# A nanobody interface on 5-hydroxyisourate hydrolase

The surface of 5-hydroxyisourate hydrolase covered by this nanobody was formed by two stretches of chain. One ran from a strand near the N-terminus into a loop, while the other comprised strands and loops near the C-terminus. All structures and binding outcomes described here were computed, and none was tested by experiment.

Target sequence: MSTLSTHVLDAVSGNPATGMRVEVQSRSQTGADPQTVGSGTTNDDGRVAELVPEGLAPGDYRIVFATGEWFAAQGVTGFYPEVAITFTVDEERHYHVPVLLSPFAFSTYRGS

Starting nanobody: EVQLVESGGGLVQAGGSLRLSCVASGITLENRLNAWYRQPPGNERDWVATIVEGLTLYADSVKGRFTVSRDNAKNTLYLQMNSLEPEDTATYYCWDRQAKIWGQGTLVTVSS

Predicted complex (target, then binder):
Amino acid sequence: MSTLSTHVLDAVSGNPATGMRVEVQSRSQTGADPQTVGSGTTNDDGRVAELVPEGLAPGDYRIVFATGEWFAAQGVTGFYPEVAITFTVDEERHYHVPVLLSPFAFSTYRGS
Amino acid sequence: EVQLVESGGGLVQAGGSLRLSCVASGITLENRLNAWYRQPPGNERDWVATIVEGLTLYADSVKGRFTVSRDNAKNTLYLQMNSLEPEDTATYYCWDRQAKIWGQGTLVTVSS
Repeated sequence: MSTLSTHVLDAVSGNPATGMRVEVQSRSQTGADPQTVGSGTTNDDGRVAELVPEGLAPGDYRIVFATGEWFAAQGVTGFYPEVAITFTVDEERHYHVPVLLSPFAFSTYRGS
Repeated sequence: EVQLVESGGGLVQAGGSLRLSCVASGITLENRLNAWYRQPPGNERDWVATIVEGLTLYADSVKGRFTVSRDNAKNTLYLQMNSLEPEDTATYYCWDRQAKIWGQGTLVTVSS
């Protein structure tokens, strides 16, 4: 079973994005709705160290960041009500999906 | 002793290019969050660009014209500035989030 973490940083301030809700969803195979397999809230360092405590089997997943409400709590208007990233788990390892975020742009890549 | 030292500023005509450098000592920049900010005359410091690990983001006003990069072997952060406009006139500062330090700044003046 694989593990998953994230780290969200505010590009404009350089600070961690604290208190952001994050959800992980499995992709349904056929005819079924996506299922939530884990969730968390970013800590004071902008991290969720273990998003799916039960582990991830091989398959496709979607990690969803509640960016809209986070910007709203900052008093900032942003473009993204949410940021959703679909990724593949195809070997047993730790996956790290970080986000560098600003109101009108974001970046991600597969980390370790 | 931790220091960031900017250089490469100067006077340039509109449409021109400059490359700013920020050399770090006392810390290793690899895998840290670094950023460029600028302070136009008589105004507050504005965010320009951020780099962390393999991710970069830019303010809308410089997107497509400026590029932030890092040479880990030289422990140096760069800002390549192309298609410069008079509005880019400012003192440019580099920043390291972990050490919470600024450089002393380098002045860029763009003449019409």

Residues were numbered sequentially along each chain, without an antibody numbering scheme. Each design was made from, and compared with, the best sequence up to that point, termed the parent sequence.

## The CDR2 contact surface

Design 1 carried L55S in CDR2 and was predicted to bind worse. The binder's Leu55 had rested against the target's Leu100, Ser107, Thr108 and Tyr109, whereas the serine variant could not be docked reliably. A small, polar side chain probably left this patch poorly covered.

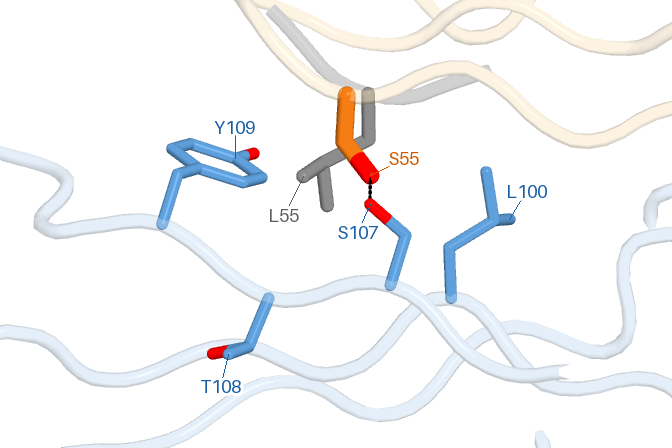
L55S beside the target's Leu100, Ser107, Thr108 and Tyr109, with the old side chain in gray, the new one in orange and target residues in blue. Only one of the repeated predictions is pictured each time, with dashes for its possible hydrogen bonds; the description keeps to bonds found in a majority of the models.

Design 2 combined L33W in CDR1 with L57F in CDR2, and the calculation strongly disfavored it. Leu33 had touched the target's Leu9 and Gly14, and Leu57 had lain among its Ala11, Leu100, Leu101, Ser102, Ala105 and Phe106. No dependable complex emerged, perhaps because one or both aromatic rings were too bulky.

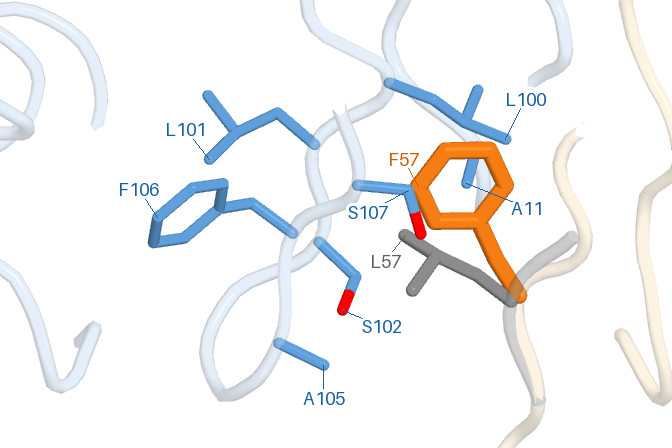
L57F, overlaid on the parent's pose, with the target's Ala11, Leu100 to Ser102 and Ala105 to Ser107.

With L55N, design 3 was predicted to bind worse. Asparagine still met the target's Leu100, Ser107 and Tyr109 and added a hydrogen bond to Ser107, but lost Thr108. The new bond apparently did not repay the loss of hydrophobic surface.

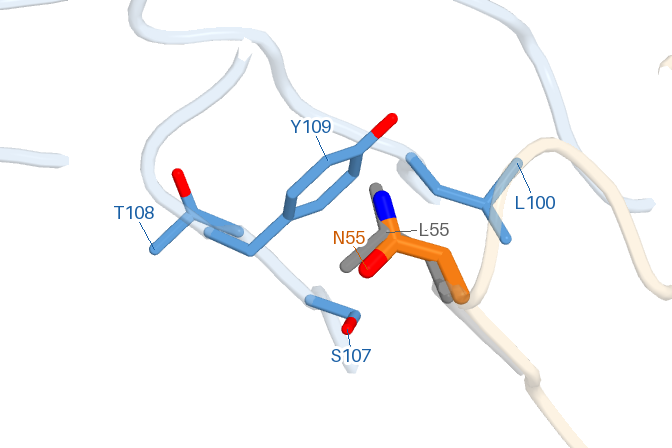
L55N with the target's Leu100, Ser107, Thr108 and Tyr109.

Design 4 introduced L55M and was favored by the calculation. Methionine kept all of leucine's partners and also reached the target's Pro98 and Val99. Its longer, unbranched, nonpolar side chain probably followed the surface more closely. This design became the parent sequence.

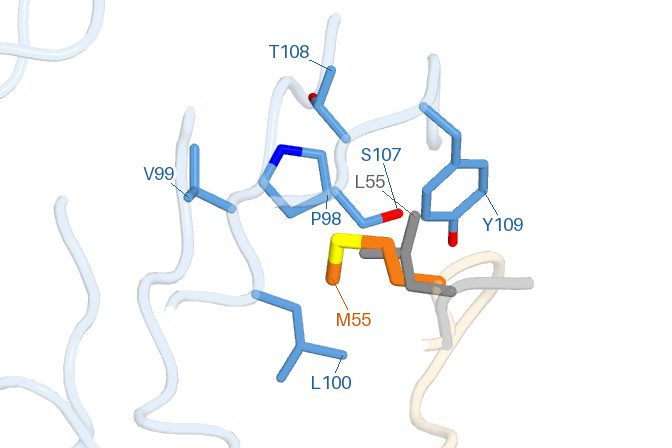
L55M with the target's Pro98 to Leu100 and Ser107 to Tyr109.

Design 5 paired L57V with R97Y in CDR3, and its predicted binding was worse. Valine retained the target's Ala11, Leu100, Ala105 and Phe106 but lost Leu101, Ser102 and Ser107, which Leu57 reached in this parent. Tyrosine lay along the target's Gly14, Asn15 and Pro16 without the hydrogen bond that Arg97 had made to the Gly14 backbone. Either loss could have mattered.

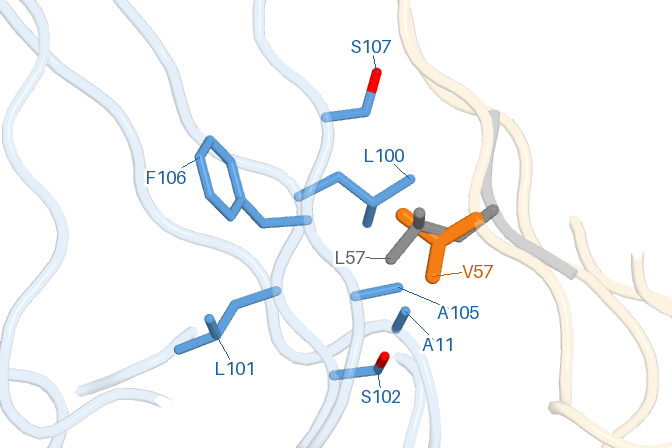
L57V with the target's Ala11, Leu100 to Ser102 and Ala105 to Ser107.

The CDR2 mutations E53I and L57F left design 6 heavily disfavored by the calculation. In the parent sequence, Glu53 had hydrogen-bonded to the target's His7 and leaned against Tyr109. Isoleucine could not make that bond, and phenylalanine may have crowded the space around Leu57, but the binder's placement was too uncertain to tell.

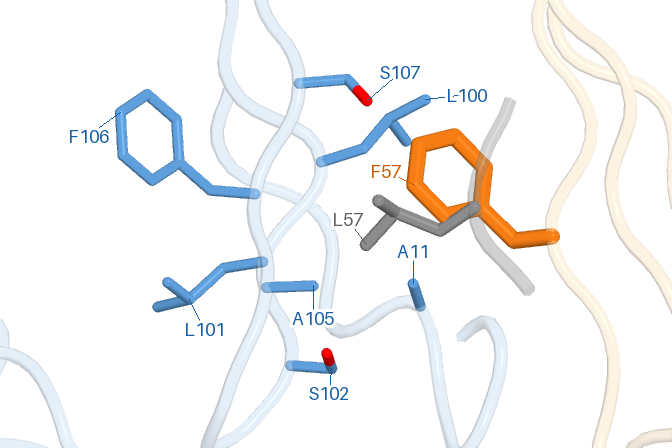
L57F with the target's Ala11, Leu100 to Ser102 and Ala105 to Ser107.

## The target's N-terminal loop and its neighbors

T50Y, the CDR2 mutation in design 7, was predicted to bind far worse. Thr50 had formed a hydrogen bond with the backbone of the target's Ala11 while touching Ala11 and Leu100. No convincing binding mode remained, suggesting that tyrosine was too large and held its hydroxyl too far out to replace that bond.

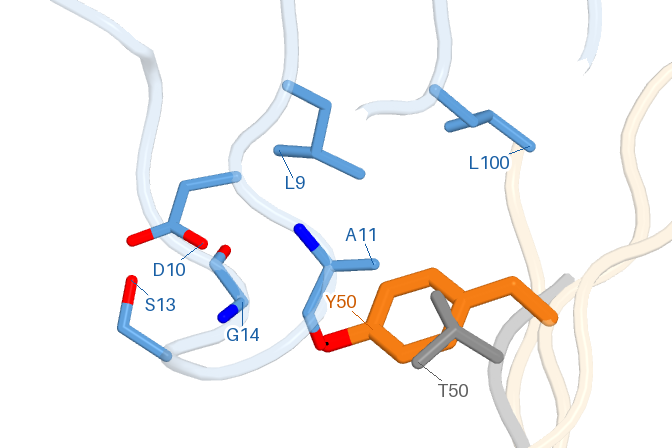
T50Y with the target's Leu9 to Ala11, Ser13, Gly14 and Leu100.

Design 8, carrying L33N, was strongly disfavored by the calculation. The parent's contact with the target's Leu9 and Gly14 gave way to an unresolved binding orientation. Because asparagine is close to leucine in size, its polarity was the likelier problem beside the hydrophobic Leu9.

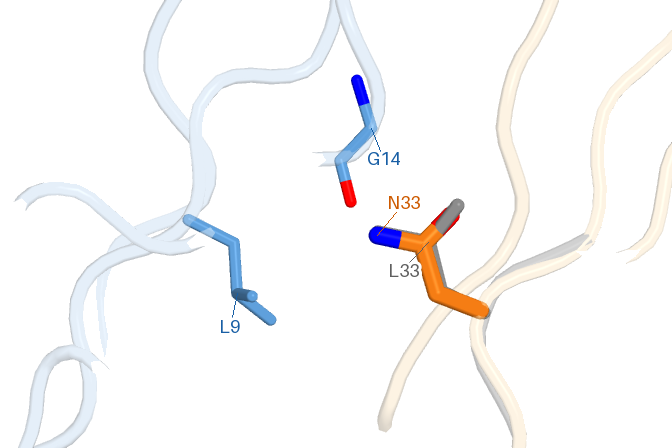
L33N, superimposed on the parent's pose, with the target's Leu9 and Gly14.

For design 9, with G54L and T56P in CDR2, predicted binding was much worse. Gly54 had made a backbone hydrogen bond to the target's Tyr109, whereas leucine only lay against that residue. Proline, like Thr56, merely grazed the target's Leu100 and Ser107. These modest changes did not explain so large a decline, although proline may have strained the binder's backbone.

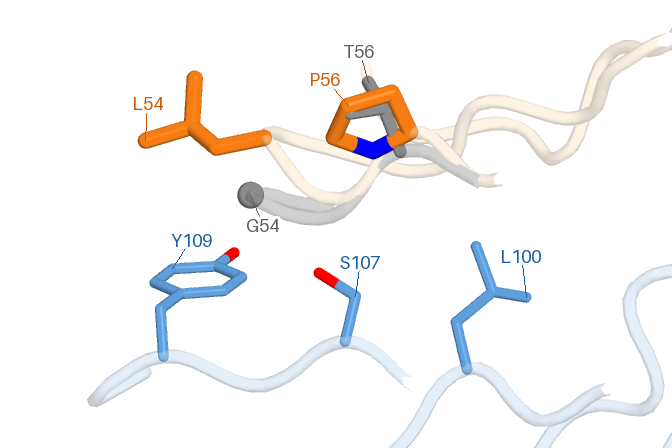
G54L and T56P with the target's Leu100, Ser107 and Tyr109.

Design 10 joined L33V to E53M and was predicted to bind far worse, with no reliable arrangement of the two proteins. Valine may have been too short to reach the target's Leu9, and methionine could not be expected to reproduce Glu53's hydrogen bond to the target's His7. The two effects could not be separated.

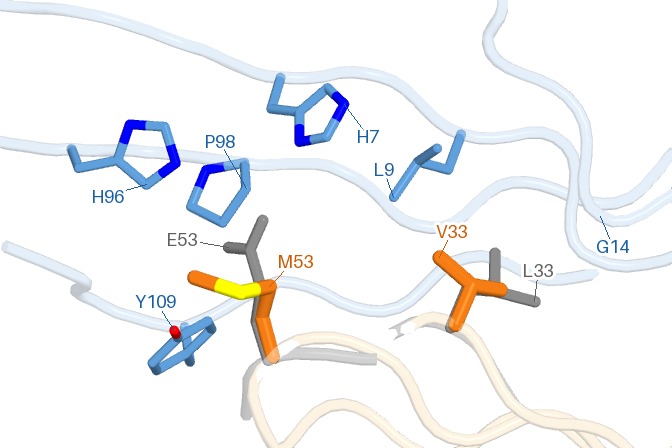
L33V and E53M, overlaid on the parent's pose, with the target's His7, Leu9, Gly14, His96, Pro98 and Tyr109.

## CDR2 against the target's C-terminal segment

The calculation strongly disfavored design 11, which carried L57R. Leucine had been seated among largely nonpolar target residues, including Ala11, Leu100, Ala105 and Phe106, and the arginine variant found no well-defined position. A long, charged side chain was probably difficult to bury there.

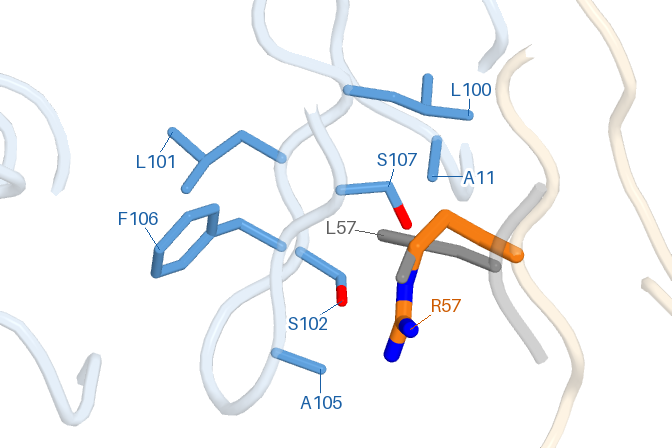
L57R with the target's Ala11, Leu100 to Ser102 and Ala105 to Ser107.

G54K and L57P together gave design 12 much worse predicted binding. Without a trustworthy complex, neither Gly54's bond to the target's Tyr109 nor Leu57's hydrophobic contacts could be followed. Proline, which lacks a backbone NH, may have distorted CDR2, though lysine could also have contributed.

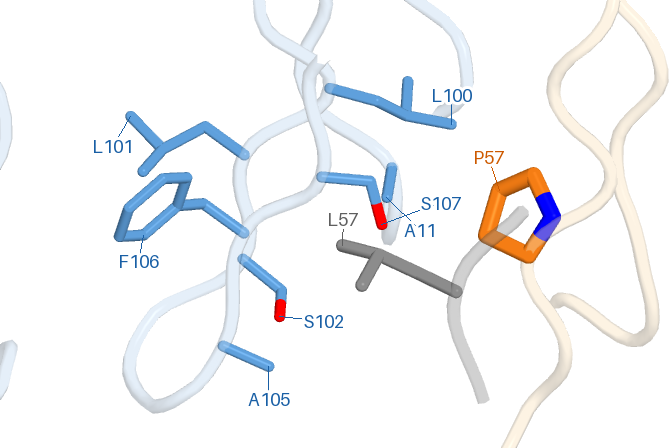
L57P with the target's Ala11, Leu100 to Ser102 and Ala105 to Ser107.

Design 13 combined G54R with L57V and was predicted to bind better. Arginine replaced the backbone hydrogen bond to the target's Tyr109 with contact against that residue, while valine again kept Ala11, Leu100, Ala105 and Phe106. Arginine can lie favorably against an aromatic ring, but neither mutation was tested alone, and the contacts did not clearly explain the gain. Valine was evidently tolerable, which cast suspicion on R97Y in design 5. Both mutations entered the parent sequence.

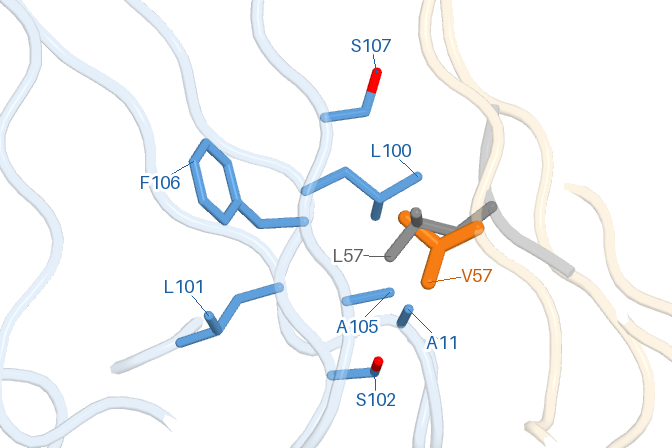
L57V with the target's Ala11, Leu100 to Ser102 and Ala105 to Ser107.

Design 14, bearing M55Y and T56S, was sharply disfavored by the calculation and could not be positioned with any certainty. Met55 had spanned the target's Pro98 to Leu100 and Ser107 to Tyr109, whereas Thr56 had only brushed the surface. The rigid tyrosine was therefore the likelier cause, although it was not isolated.

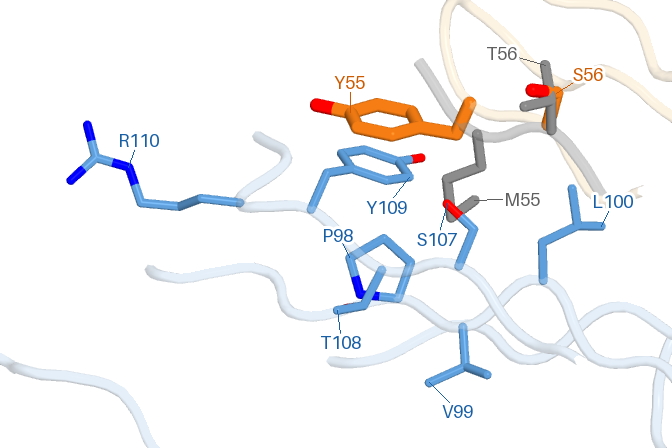
M55Y and T56S with the target's Pro98 to Leu100 and Ser107 to Arg110.

## CDR1 and CDR3

With L33S and the CDR3 mutation W95H, design 15 was predicted to bind far worse. Serine lost the target's Leu9 and scarcely reached Gly14. Trp95 had also covered Gly14, whereas histidine made no lasting contact. Together, the smaller, more polar side chains probably left this part of the target exposed.

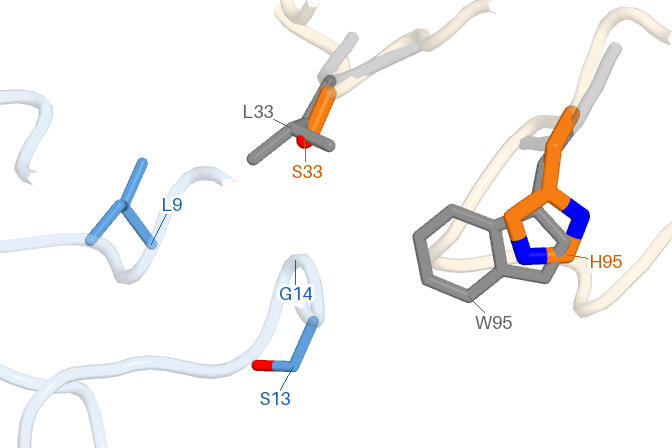
L33S and W95H with the target's Leu9, Ser13 and Gly14.

Design 16 carried R32H in CDR1 and K100D in CDR3, and the calculation favored it. Neither binder position touched the target consistently before or after mutation, although the binder's Trp95 gained contact with the target's Ser13. Reduced positive charge or a small loop adjustment may have helped, but direct contacts offered no explanation. Both mutations were retained.

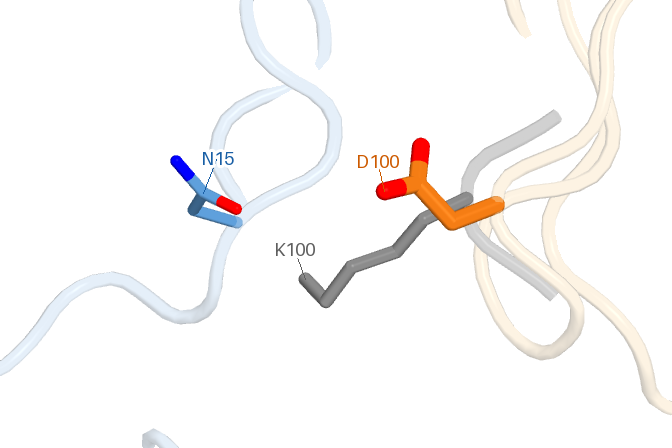
K100D with the target's Asn15.

## What the target asked of a binder

Design 16 was the best overall. It carried R32H, G54R, L55M, L57V and K100D, was predicted to bind far better than the starting nanobody, and had a confidently modelled interface.

Final nanobody: EVQLVESGGGLVQAGGSLRLSCVASGITLENHLNAWYRQPPGNERDWVATIVERMTVYADSVKGRFTVSRDNAKNTLYLQMNSLEPEDTATYYCWDRQADIWGQGTLVTVSS

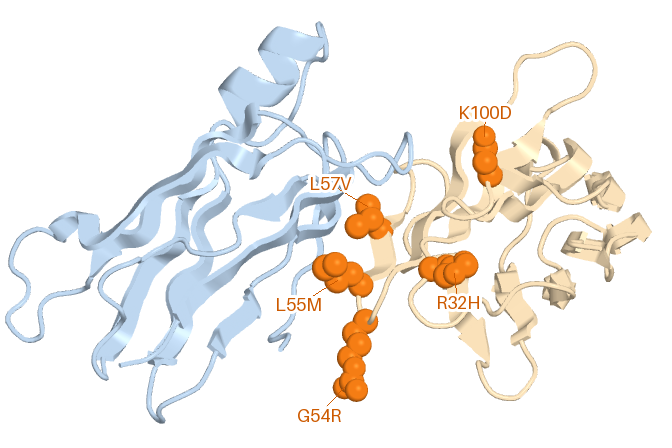
The final complex, with the target in pale blue, the binder in pale orange and side chains that differ from the start as orange spheres.

The predictions favored a binder that combined hydrogen bonds to the target's N-terminal loop with well-fitted hydrophobic side chains. The binder's Trp47 and Thr50 bonded to the target backbone at Ala11, Tyr37 at Val12, and Arg97 at Gly14, while Trp95 covered Ser13 and Gly14. The binder's Val52 bridged the target's Leu9 and Leu100, and Glu53 and Arg54 met its Tyr109. Of these binder residues, Tyr37, Trp47 and Val52 were never varied.

Elsewhere on the binder, the calculations preferred leucine at position 33, flexible, nonpolar methionine at 55, and aliphatic leucine or valine at 57. Single mutations argued against tyrosine at 50, asparagine at 33, serine or asparagine at 55, and arginine at 57. Paired mutations warned, less conclusively, against aromatic rings at 33, 55 and 57, shorter side chains at 33, proline in CDR2, and the replacement of Glu53, Trp95 or Arg97.